The starting design was a nanobody (VHH) of 112 residues, directed against CelA, the IIB component of a cellobiose-specific phosphotransferase enzyme from Eubacteriales. It lay across target helices and neighboring loops, using CDR2, CDR3 and part of its framework. Nothing here was measured: every structure was predicted, and every binding outcome was inferred from those predictions.

Target: MIKIALFCAGGMSTSILVKKIREAADQKKIEVDVEAYPESTLNKRLEEGIDVALLGPQVRFKLSQLKAMCETKGVPIDVINVADYGRMNGEKVLDAALKLVEDNKTKKLEP

Starting nanobody: EVQLVESGGGLVQAGGSLRLSCVASGITISHSALAWYRQPPGNERDWVATIIEDFLLYADSVKGRFTVSRDNAKNTLYLQMNSLEPEDTATYYCWDYTRKIWGQGTLVTVSS

A model of the two together, with the target as the first chain:
Amino acid sequence: MIKIALFCAGGMSTSILVKKIREAADQKKIEVDVEAYPESTLNKRLEEGIDVALLGPQVRFKLSQLKAMCETKGVPIDVINVADYGRMNGEKVLDAALKLVEDNKTKKLEP
Amino acid sequence: EVQLVESGGGLVQAGGSLRLSCVASGITISHSALAWYRQPPGNERDWVATIIEDFLLYADSVKGRFTVSRDNAKNTLYLQMNSLEPEDTATYYCWDYTRKIWGQGTLVTVSS
Repeated sequence: MIKIALFCAGGMSTSILVKKIREAADQKKIEVDVEAYPESTLNKRLEEGIDVALLGPQVRFKLSQLKAMCETKGVPIDVINVADYGRMNGEKVLDAALKLVEDNKTKKLEP
Repeated sequence: EVQLVESGGGLVQAGGSLRLSCVASGITISHSALAWYRQPPGNERDWVATIIEDFLLYADSVKGRFTVSRDNAKNTLYLQMNSLEPEDTATYYCWDYTRKIWGQGTLVTVSS
């Protein structure tokens, strides 16, 4: 089961996107644990264990800081594509998350 | 009864402007996740812009030319379209992500 953490400004848009990601995962028959959190709780989520972090475009200015924290735990992070967020495109957001996880596995295999 | 009704479409010359309206009834648009989409003739609906909790997101093709706003007192979402181009010709729809409802659309034709 892949644990996907979304870090957004919160609110209604976050709930809609989480639901859309879960629906896309069900259609692909992939087990995921998708939840949204305030970005201020990133450290806590990293300690609890997550496979990937996705940052909402509303808080993209924080990417450098949060990426440094994620790197200490070997967790990939990136900003959600603005068009995918604007469309509430759960499938493309899920695909991006899975790609980050897969790419991170390749990095960990490098000596 | 929940409805979204678009208006303000019409024929305009390239370089011109139009302001589209989407009037909501049976729902309150403040705090809603709302969007404008457009469907060019013979093509699929394409995303134009989204307003979410006062954040504004625009497709690259319209950024800098189109502006989304809303008037909560009138329960209305607006799309101000400037510097219109023939490729902006489409039926424009408003969309509510929460309630999964479309408006009926308003046709915009931009002549060269």

Residues are numbered sequentially along each chain, without an antibody numbering scheme. In the binder's framework, D46 formed a salt bridge with target R87, and W47 rested on target A83, G86 and R87. In CDR2, T50 hydrogen-bonded to the backbone of target G86, I52 lay against target S13, Y85 and M88, F55 met target Q58, and L57 covered target V82 and Y85. In CDR3, Y97 contacted target I16, R87 and M88 and hydrogen-bonded to the G86 backbone, T98 touched target M12, and K100 sat near target K19.

Each design carried a few replacements in the binder and was compared with the template, the best design up to that point. The starting nanobody was the first template.

## Design 1

E53D, L57Y and Y97V together left predicted binding about unchanged. D53 hydrogen-bonded to target M12 and S13, which E53 had only grazed, and Y57 extended the leucine's contacts to target P57 and G86. The small V97, however, kept only target M88, giving up I16, R87 and the bond to G86. Gains in CDR2 may have offset losses in CDR3, and the template stayed.

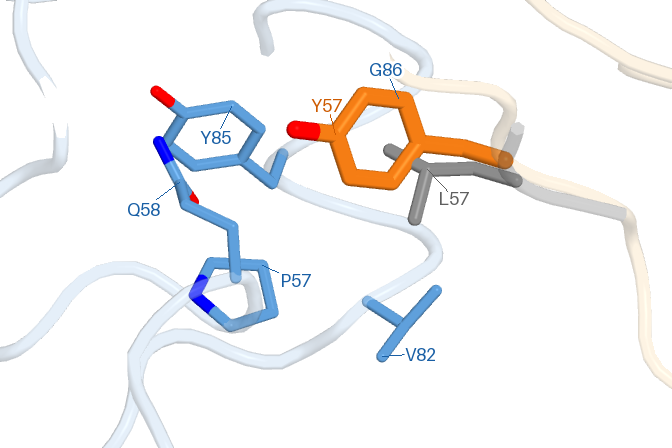
L57Y beside target P57, Q58, V82, Y85 and G86, with the old side chain in gray, the new one in orange and target residues in blue. Only one of the repeated predictions is pictured each time, with dashes for its possible hydrogen bonds; the text goes by what most predictions agree on, which may be fewer bonds.

## Design 2

The calculation neither favored nor disfavored A33V with L57F. In CDR1, V33 settled against target S13 and I16, where alanine had made little contact, while binder Y97 lost its hold on I16. F57 added target P57 and G86. Both larger hydrophobic side chains found room, but neither was carried forward.

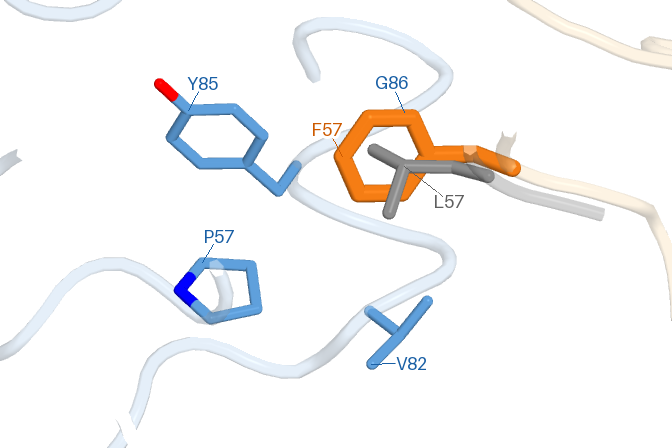
L57F with target P57, V82, Y85 and G86.

## Design 3

L57D with Y58L was strongly disfavored by the calculation, and no reliable binding arrangement emerged. L57 had covered target V82 and Y85, whereas Y58 had only brushed V82. Placing a carboxylate on that largely nonpolar patch probably cost hydration without supplying a partner, although a contribution from Y58L could not be excluded.

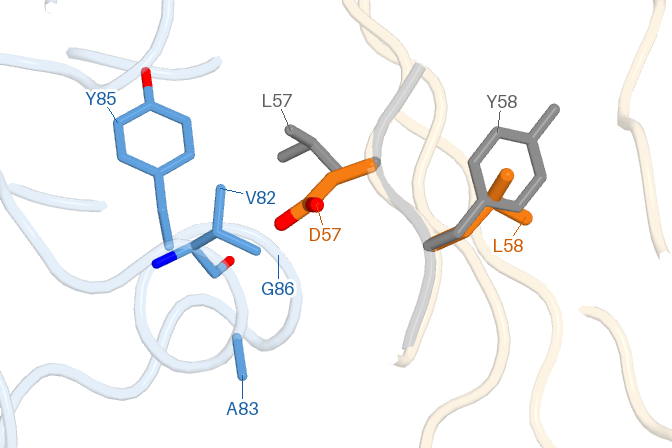
L57D and Y58L laid onto the template's pose, near target V82, A83, Y85 and G86.

## Design 4

H31Y, L57F and Y97K were predicted to destabilize the complex severely, leaving the binder's position uncertain. F57 had been accommodated in design 2, which cast suspicion on the other replacements. K97 would exchange a ring lying on target I16, R87 and M88 for a positive charge beside the arginine. H31 had made only glancing contact with target M12, so the role of Y31 was unclear.

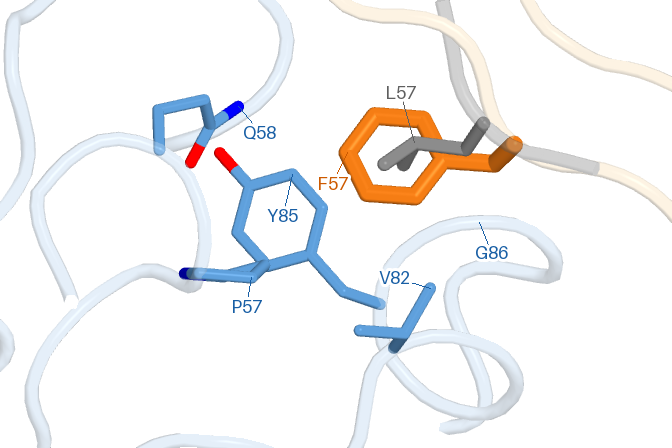
L57F with target P57, Q58, V82, Y85 and G86.

## Design 5

With A33D and Y97G, the nanobody was predicted to bind far more weakly and could not be placed with confidence. Glycine removed the entire side chain that had spanned target I16, R87 and M88, and aspartate introduced a charge near the hydrophobic target M12 and I16. Either could have undermined this part of the interface.

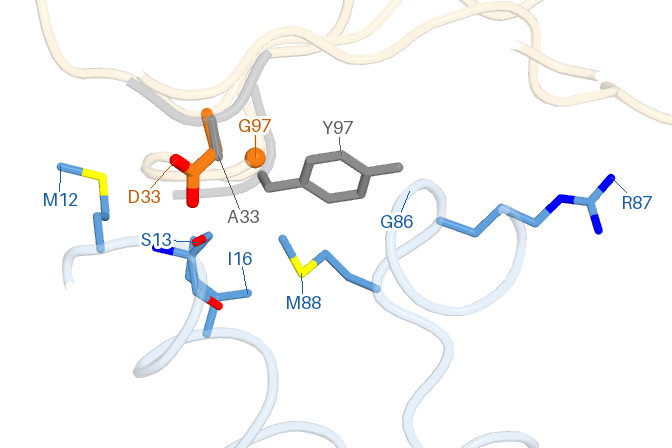
Y97G and A33D laid onto the template's pose, with target M12, S13, I16, G86, R87 and M88.

## Design 6

L57F with Y58W was expected neither to help nor to hurt appreciably. F57 retained target V82 and Y85 and reached P57, Q58 and G86, while W58 made no lasting contact with the target. As in design 2, a broader footprint at binder position 57 came without a better prediction.

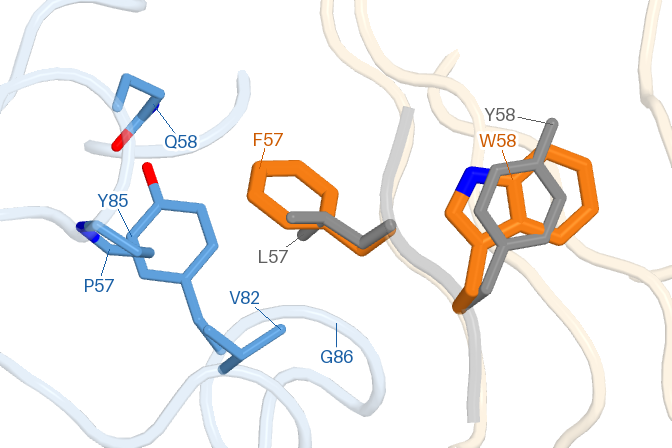
L57F and Y58W near target P57, Q58, V82, Y85 and G86.

## Design 7

The combination of E53M, L57F and Y58M was predicted to diminish binding sharply, and it yielded no dependable model of the complex. Since F57 had been tolerated before, the methionines were the likelier cause. M53 removed a polar group from beside the target's G10 to S13 segment, but both E53 and Y58 had been marginal contacts, so the size of the loss remained unexplained.

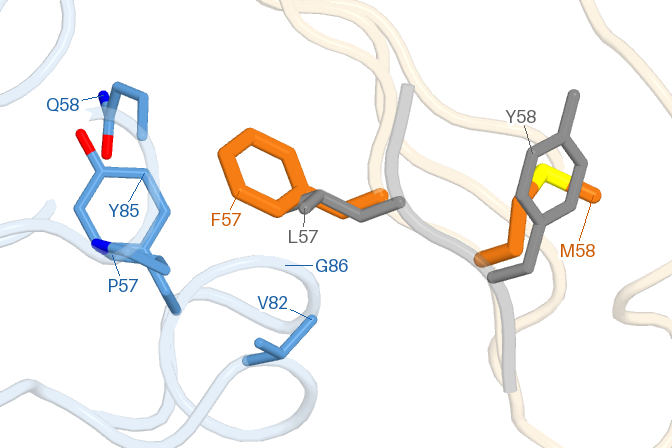
L57F and Y58M near target P57, Q58, V82, Y85 and G86.

## Design 8

A33G, I52R and E53M were expected to hurt greatly, and the binder found no convincing placement. I52 had fitted against target S13, Y85 and M88, a setting that seemed ill suited to a long, charged arginine. A33 and E53 had been peripheral, but their replacements may also have contributed.

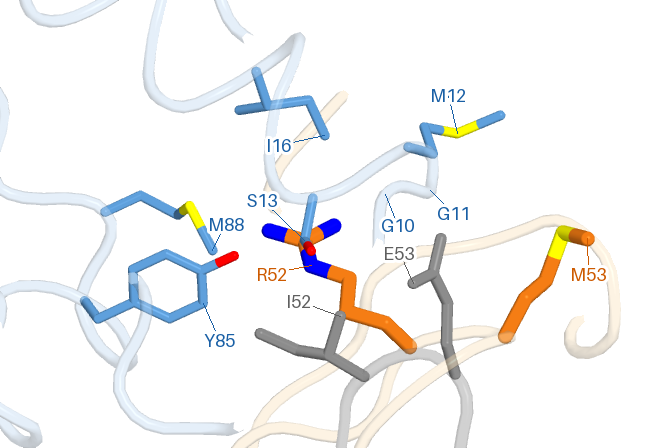
I52R and E53M with target G10 to S13, I16, Y85 and M88.

## Design 9

S32N, Y97F and K100E were predicted to stabilize the complex. Binder K100 had faced a like charge in target K19, whereas E100 formed a salt bridge with target K20. F97 lost the tyrosine's hydrogen bond to target G86 but kept its contacts with I16, R87 and M88, and N32, like the serine, only skimmed target M12.

Exchanging repulsion for attraction was the most plausible source of the gain, although no design isolated it. All three replacements were carried forward as the new template.

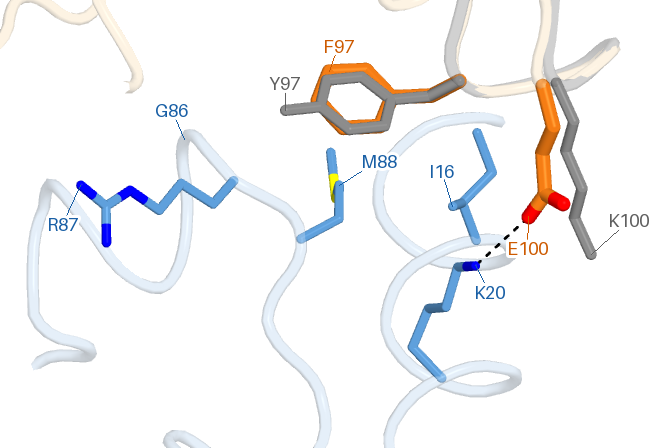
Y97F and K100E with target I16, K20, G86, R87 and M88.

## Design 10

The calculation heavily disfavored S30E with A33N. Neither serine nor glutamate at binder position 30 engaged the target steadily. A33 had lightly touched target S13, I16 and M88, and N33 pressed against S13 alone. A polar amide may have been a poor match for these partly hydrophobic surroundings, but so small a change in contacts did not account for the large decline.

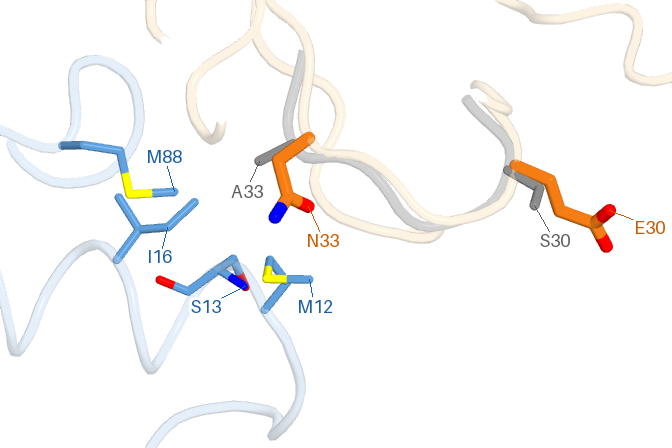
A33N and S30E with target M12, S13, I16 and M88.

## Design 11

Predicted binding held roughly level with E53D, L57V and Y58T. V57 contacted target V82 and G86, whereas the template's leucine lay on P57, V82 and Y85. D53 only brushed target S13, without the hydrogen bonds seen in design 1, and T58 had no stable partner. A smaller hydrophobic residue apparently sufficed at binder position 57, and the template was retained.

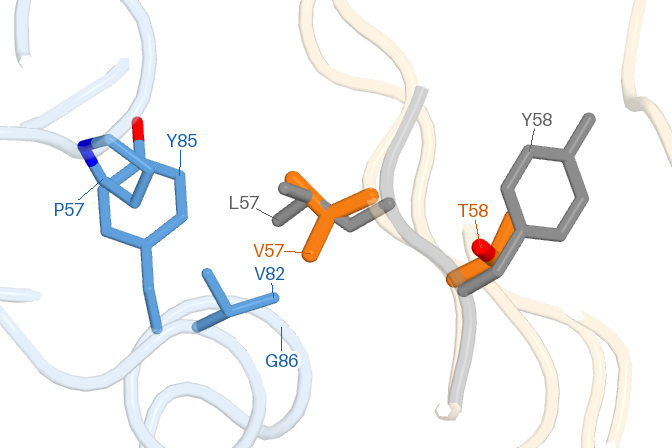
L57V and Y58T near target P57, V82, Y85 and G86.

## Design 12

H31D with L57F gave a design predicted to bind more weakly. The nanobody shifted on the target: D31 grazed target Q58 where histidine had grazed M12, F57 lay on target V82 and A83 after losing P57 and Y85, and binder F97 left target I16. F57 had caused no such movement in designs 2 and 6, which pointed tentatively to D31.

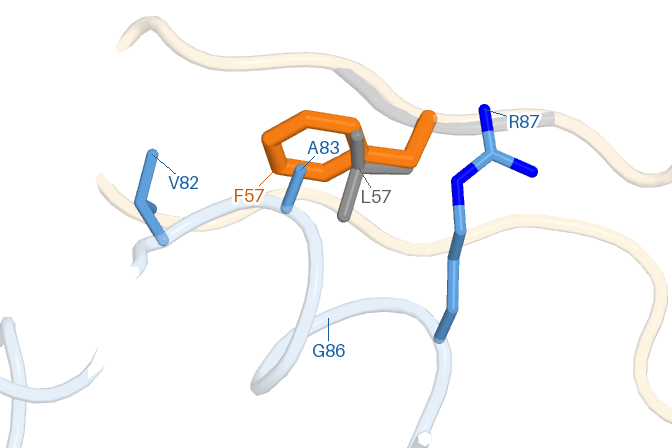
L57F with the old binder laid onto the new pose, beside target V82, A83, G86 and R87.

## Design 13

E53R, F55L and F97Y made little difference to the calculation, and none was kept. R53 had no consistent target contact, and L55 held target Q58 while exchanging P57 for Y85. Y97 hydrogen-bonded to the backbone of target G86 and R87 and stayed against R87 and M88, but lost I16. Either aromatic residue therefore seemed workable at binder position 97.

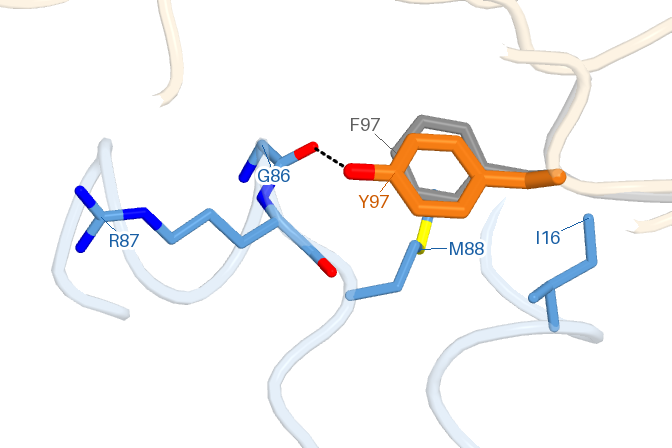
F97Y with target I16, G86, R87 and M88.

## Design 14

H31L and F97N were predicted to diminish binding. L31 remained at the fringe of target M12, while N97 kept target M88 but lost I16 and R87. Binder E53 gained contact with target M12, but binder W47 lost a hydrogen bond to target G86 that was present in the template, I52 lost target Y85, and L57 lost target P57. Removing the ring may have loosened the wider interface, with none of the apparent compensation that accompanied V97 in design 1.

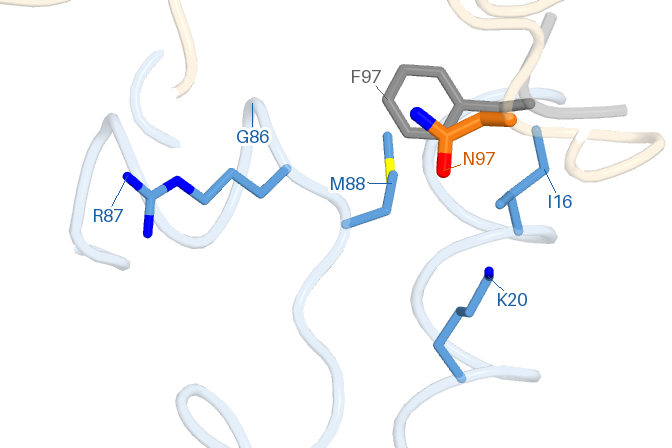
F97N with target I16, K20, G86, R87 and M88.

## Design 15

A large predicted destabilization followed H31D with E53D, and no trustworthy pose was obtained. The original side chains had only skirted target G10, G11 and M12, so lost contacts offered little explanation. D53 had been tolerated in designs 1 and 11, whereas D31 had already accompanied a decline, making D31 or the pairing the more likely cause.

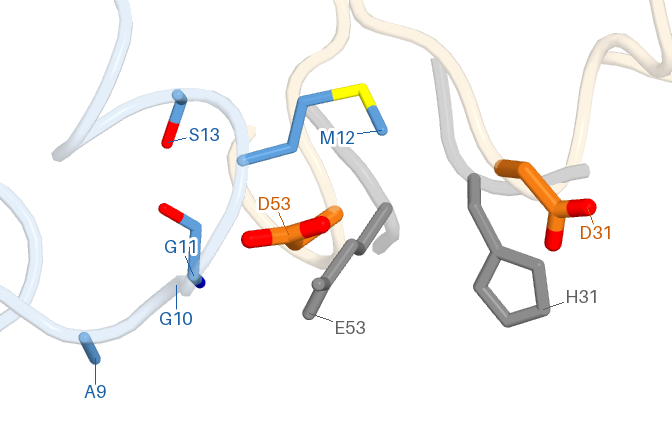
E53D and H31D laid onto the template's pose, along target A9 to S13.

## Design 16

A33G with F97N was strongly disfavored, and the calculation did not settle on a binding mode. Binder A33 and F97 had both bordered target I16 and M88. Shrinking them together presumably left this hydrophobic surface poorly covered, and glycine may also have made CDR1 more flexible.

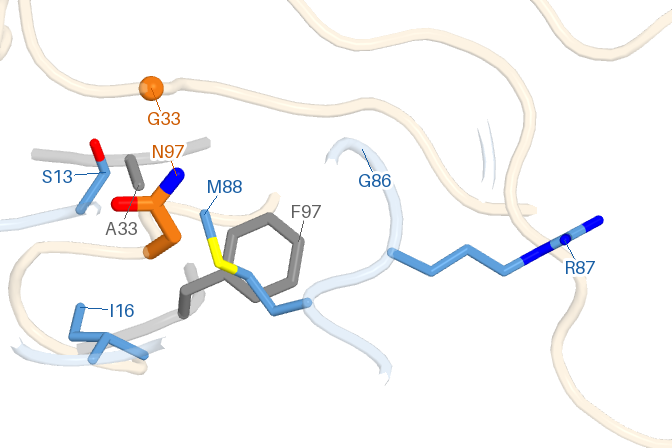
F97N and A33G with target S13, I16, G86, R87 and M88.

## Design 17

T50F and L57M were expected to hurt binding substantially, with no credible docked structure resulting. T50 had sat directly on target G86 and hydrogen-bonded to its backbone. Phenylalanine could not make that bond and probably needed more room than the close approach allowed. M57 preserved hydrophobic character near target P57, V82 and Y85 and seemed the milder replacement.

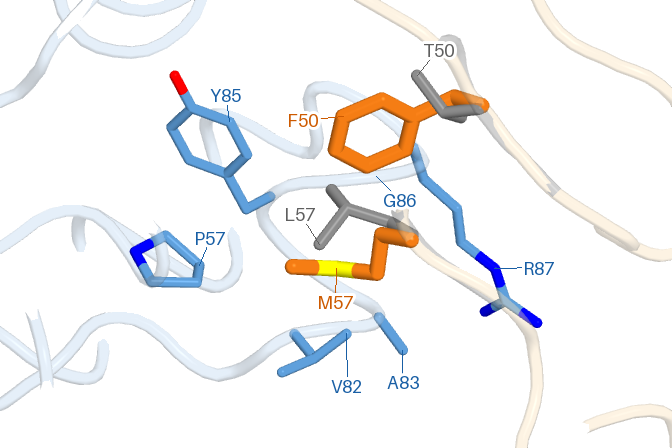
L57M and T50F laid onto the template's pose, with target P57, V82, A83 and Y85 to R87.

## Design 18

The design carrying T50H and E100Q was predicted to bind much more weakly, and its placement was again unresolved. Histidine can form hydrogen bonds, but its ring, like that of F50, may have been too bulky against target G86. Q100 also removed the charge that had paired with target K20, so the two effects could not be separated.

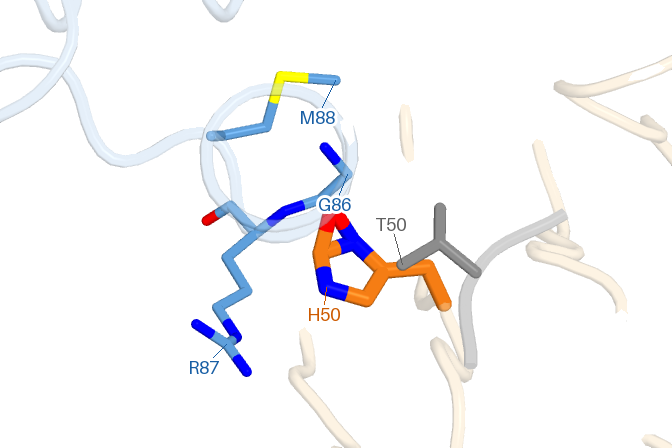
T50H with target G86, R87 and M88.

## Design 19

I52L with Y58R was predicted to boost binding. L52 kept target S13 and Y85 but released M88, and R58, like the tyrosine, scarcely reached target V82. The neighboring binder E53 gained hydrogen bonds to both the backbone and side chain of target S13. Moving the branch point of residue 52 may have let CDR2 settle more closely, although an effect of R58 remained possible. Both replacements were kept.

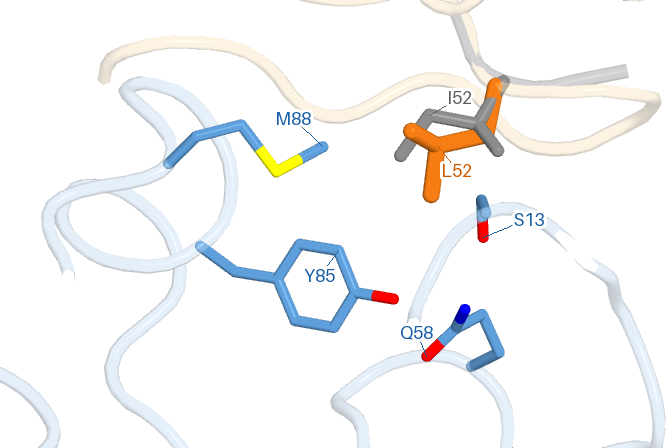
I52L with target S13, Q58, Y85 and M88.

## The resulting complex

Design 19 was the best overall, carrying S32N, I52L, Y58R, Y97F and K100E. It was predicted to bind far more tightly than the starting nanobody, although confidence in its modelled interface was only moderate.

Final nanobody: EVQLVESGGGLVQAGGSLRLSCVASGITISHNALAWYRQPPGNERDWVATILEDFLLRADSVKGRFTVSRDNAKNTLYLQMNSLEPEDTATYYCWDFTREIWGQGTLVTVSS

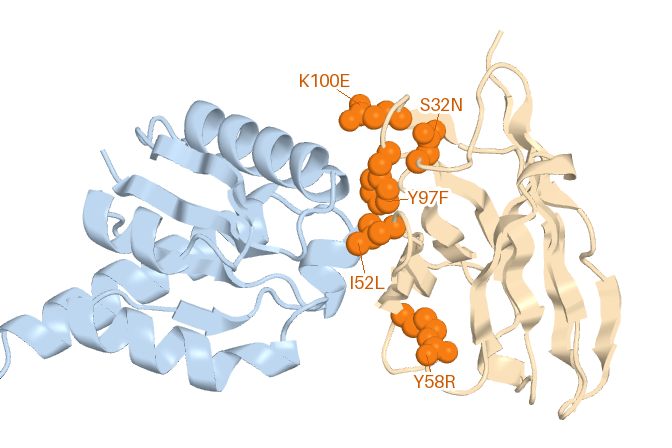
The whole final complex, with the target in pale blue, the binder in pale orange and the side chains that differ from the start as orange spheres.

## What the predictions favored at this site

The interface centered on the target surface from V82 to M88. Binder D46 paired with target R87 and W47 covered the adjoining helix, though neither was varied. The predictions favored retaining the small, hydrogen-bonding T50 against target G86, and both designs with a ring there fared badly.

Around this center, they favored hydrophobic side chains: leucine or isoleucine at binder position 52 against target S13 and Y85, an aromatic ring at 97 against target I16, R87 and M88, and a nonpolar residue at 57 over target V82, where added bulk brought no evident benefit. Phenylalanine or leucine served at 55 beside target Q58. At the edges, the best design placed E100 opposite target K20 and E53 in hydrogen bonds with target M12 and S13, although position 53 also tolerated aspartate and arginine in some combinations.

The predictions argued against charges at binder positions 52, 57 and 97, against glycine or asparagine at 97, and against glycine or polar residues at 33, where alanine or valine fitted. Every design that replaced H31 or introduced M53 was also disfavored, for reasons the contacts left unclear. Because replacements were always made in groups, these preferences remained inferences about individual positions.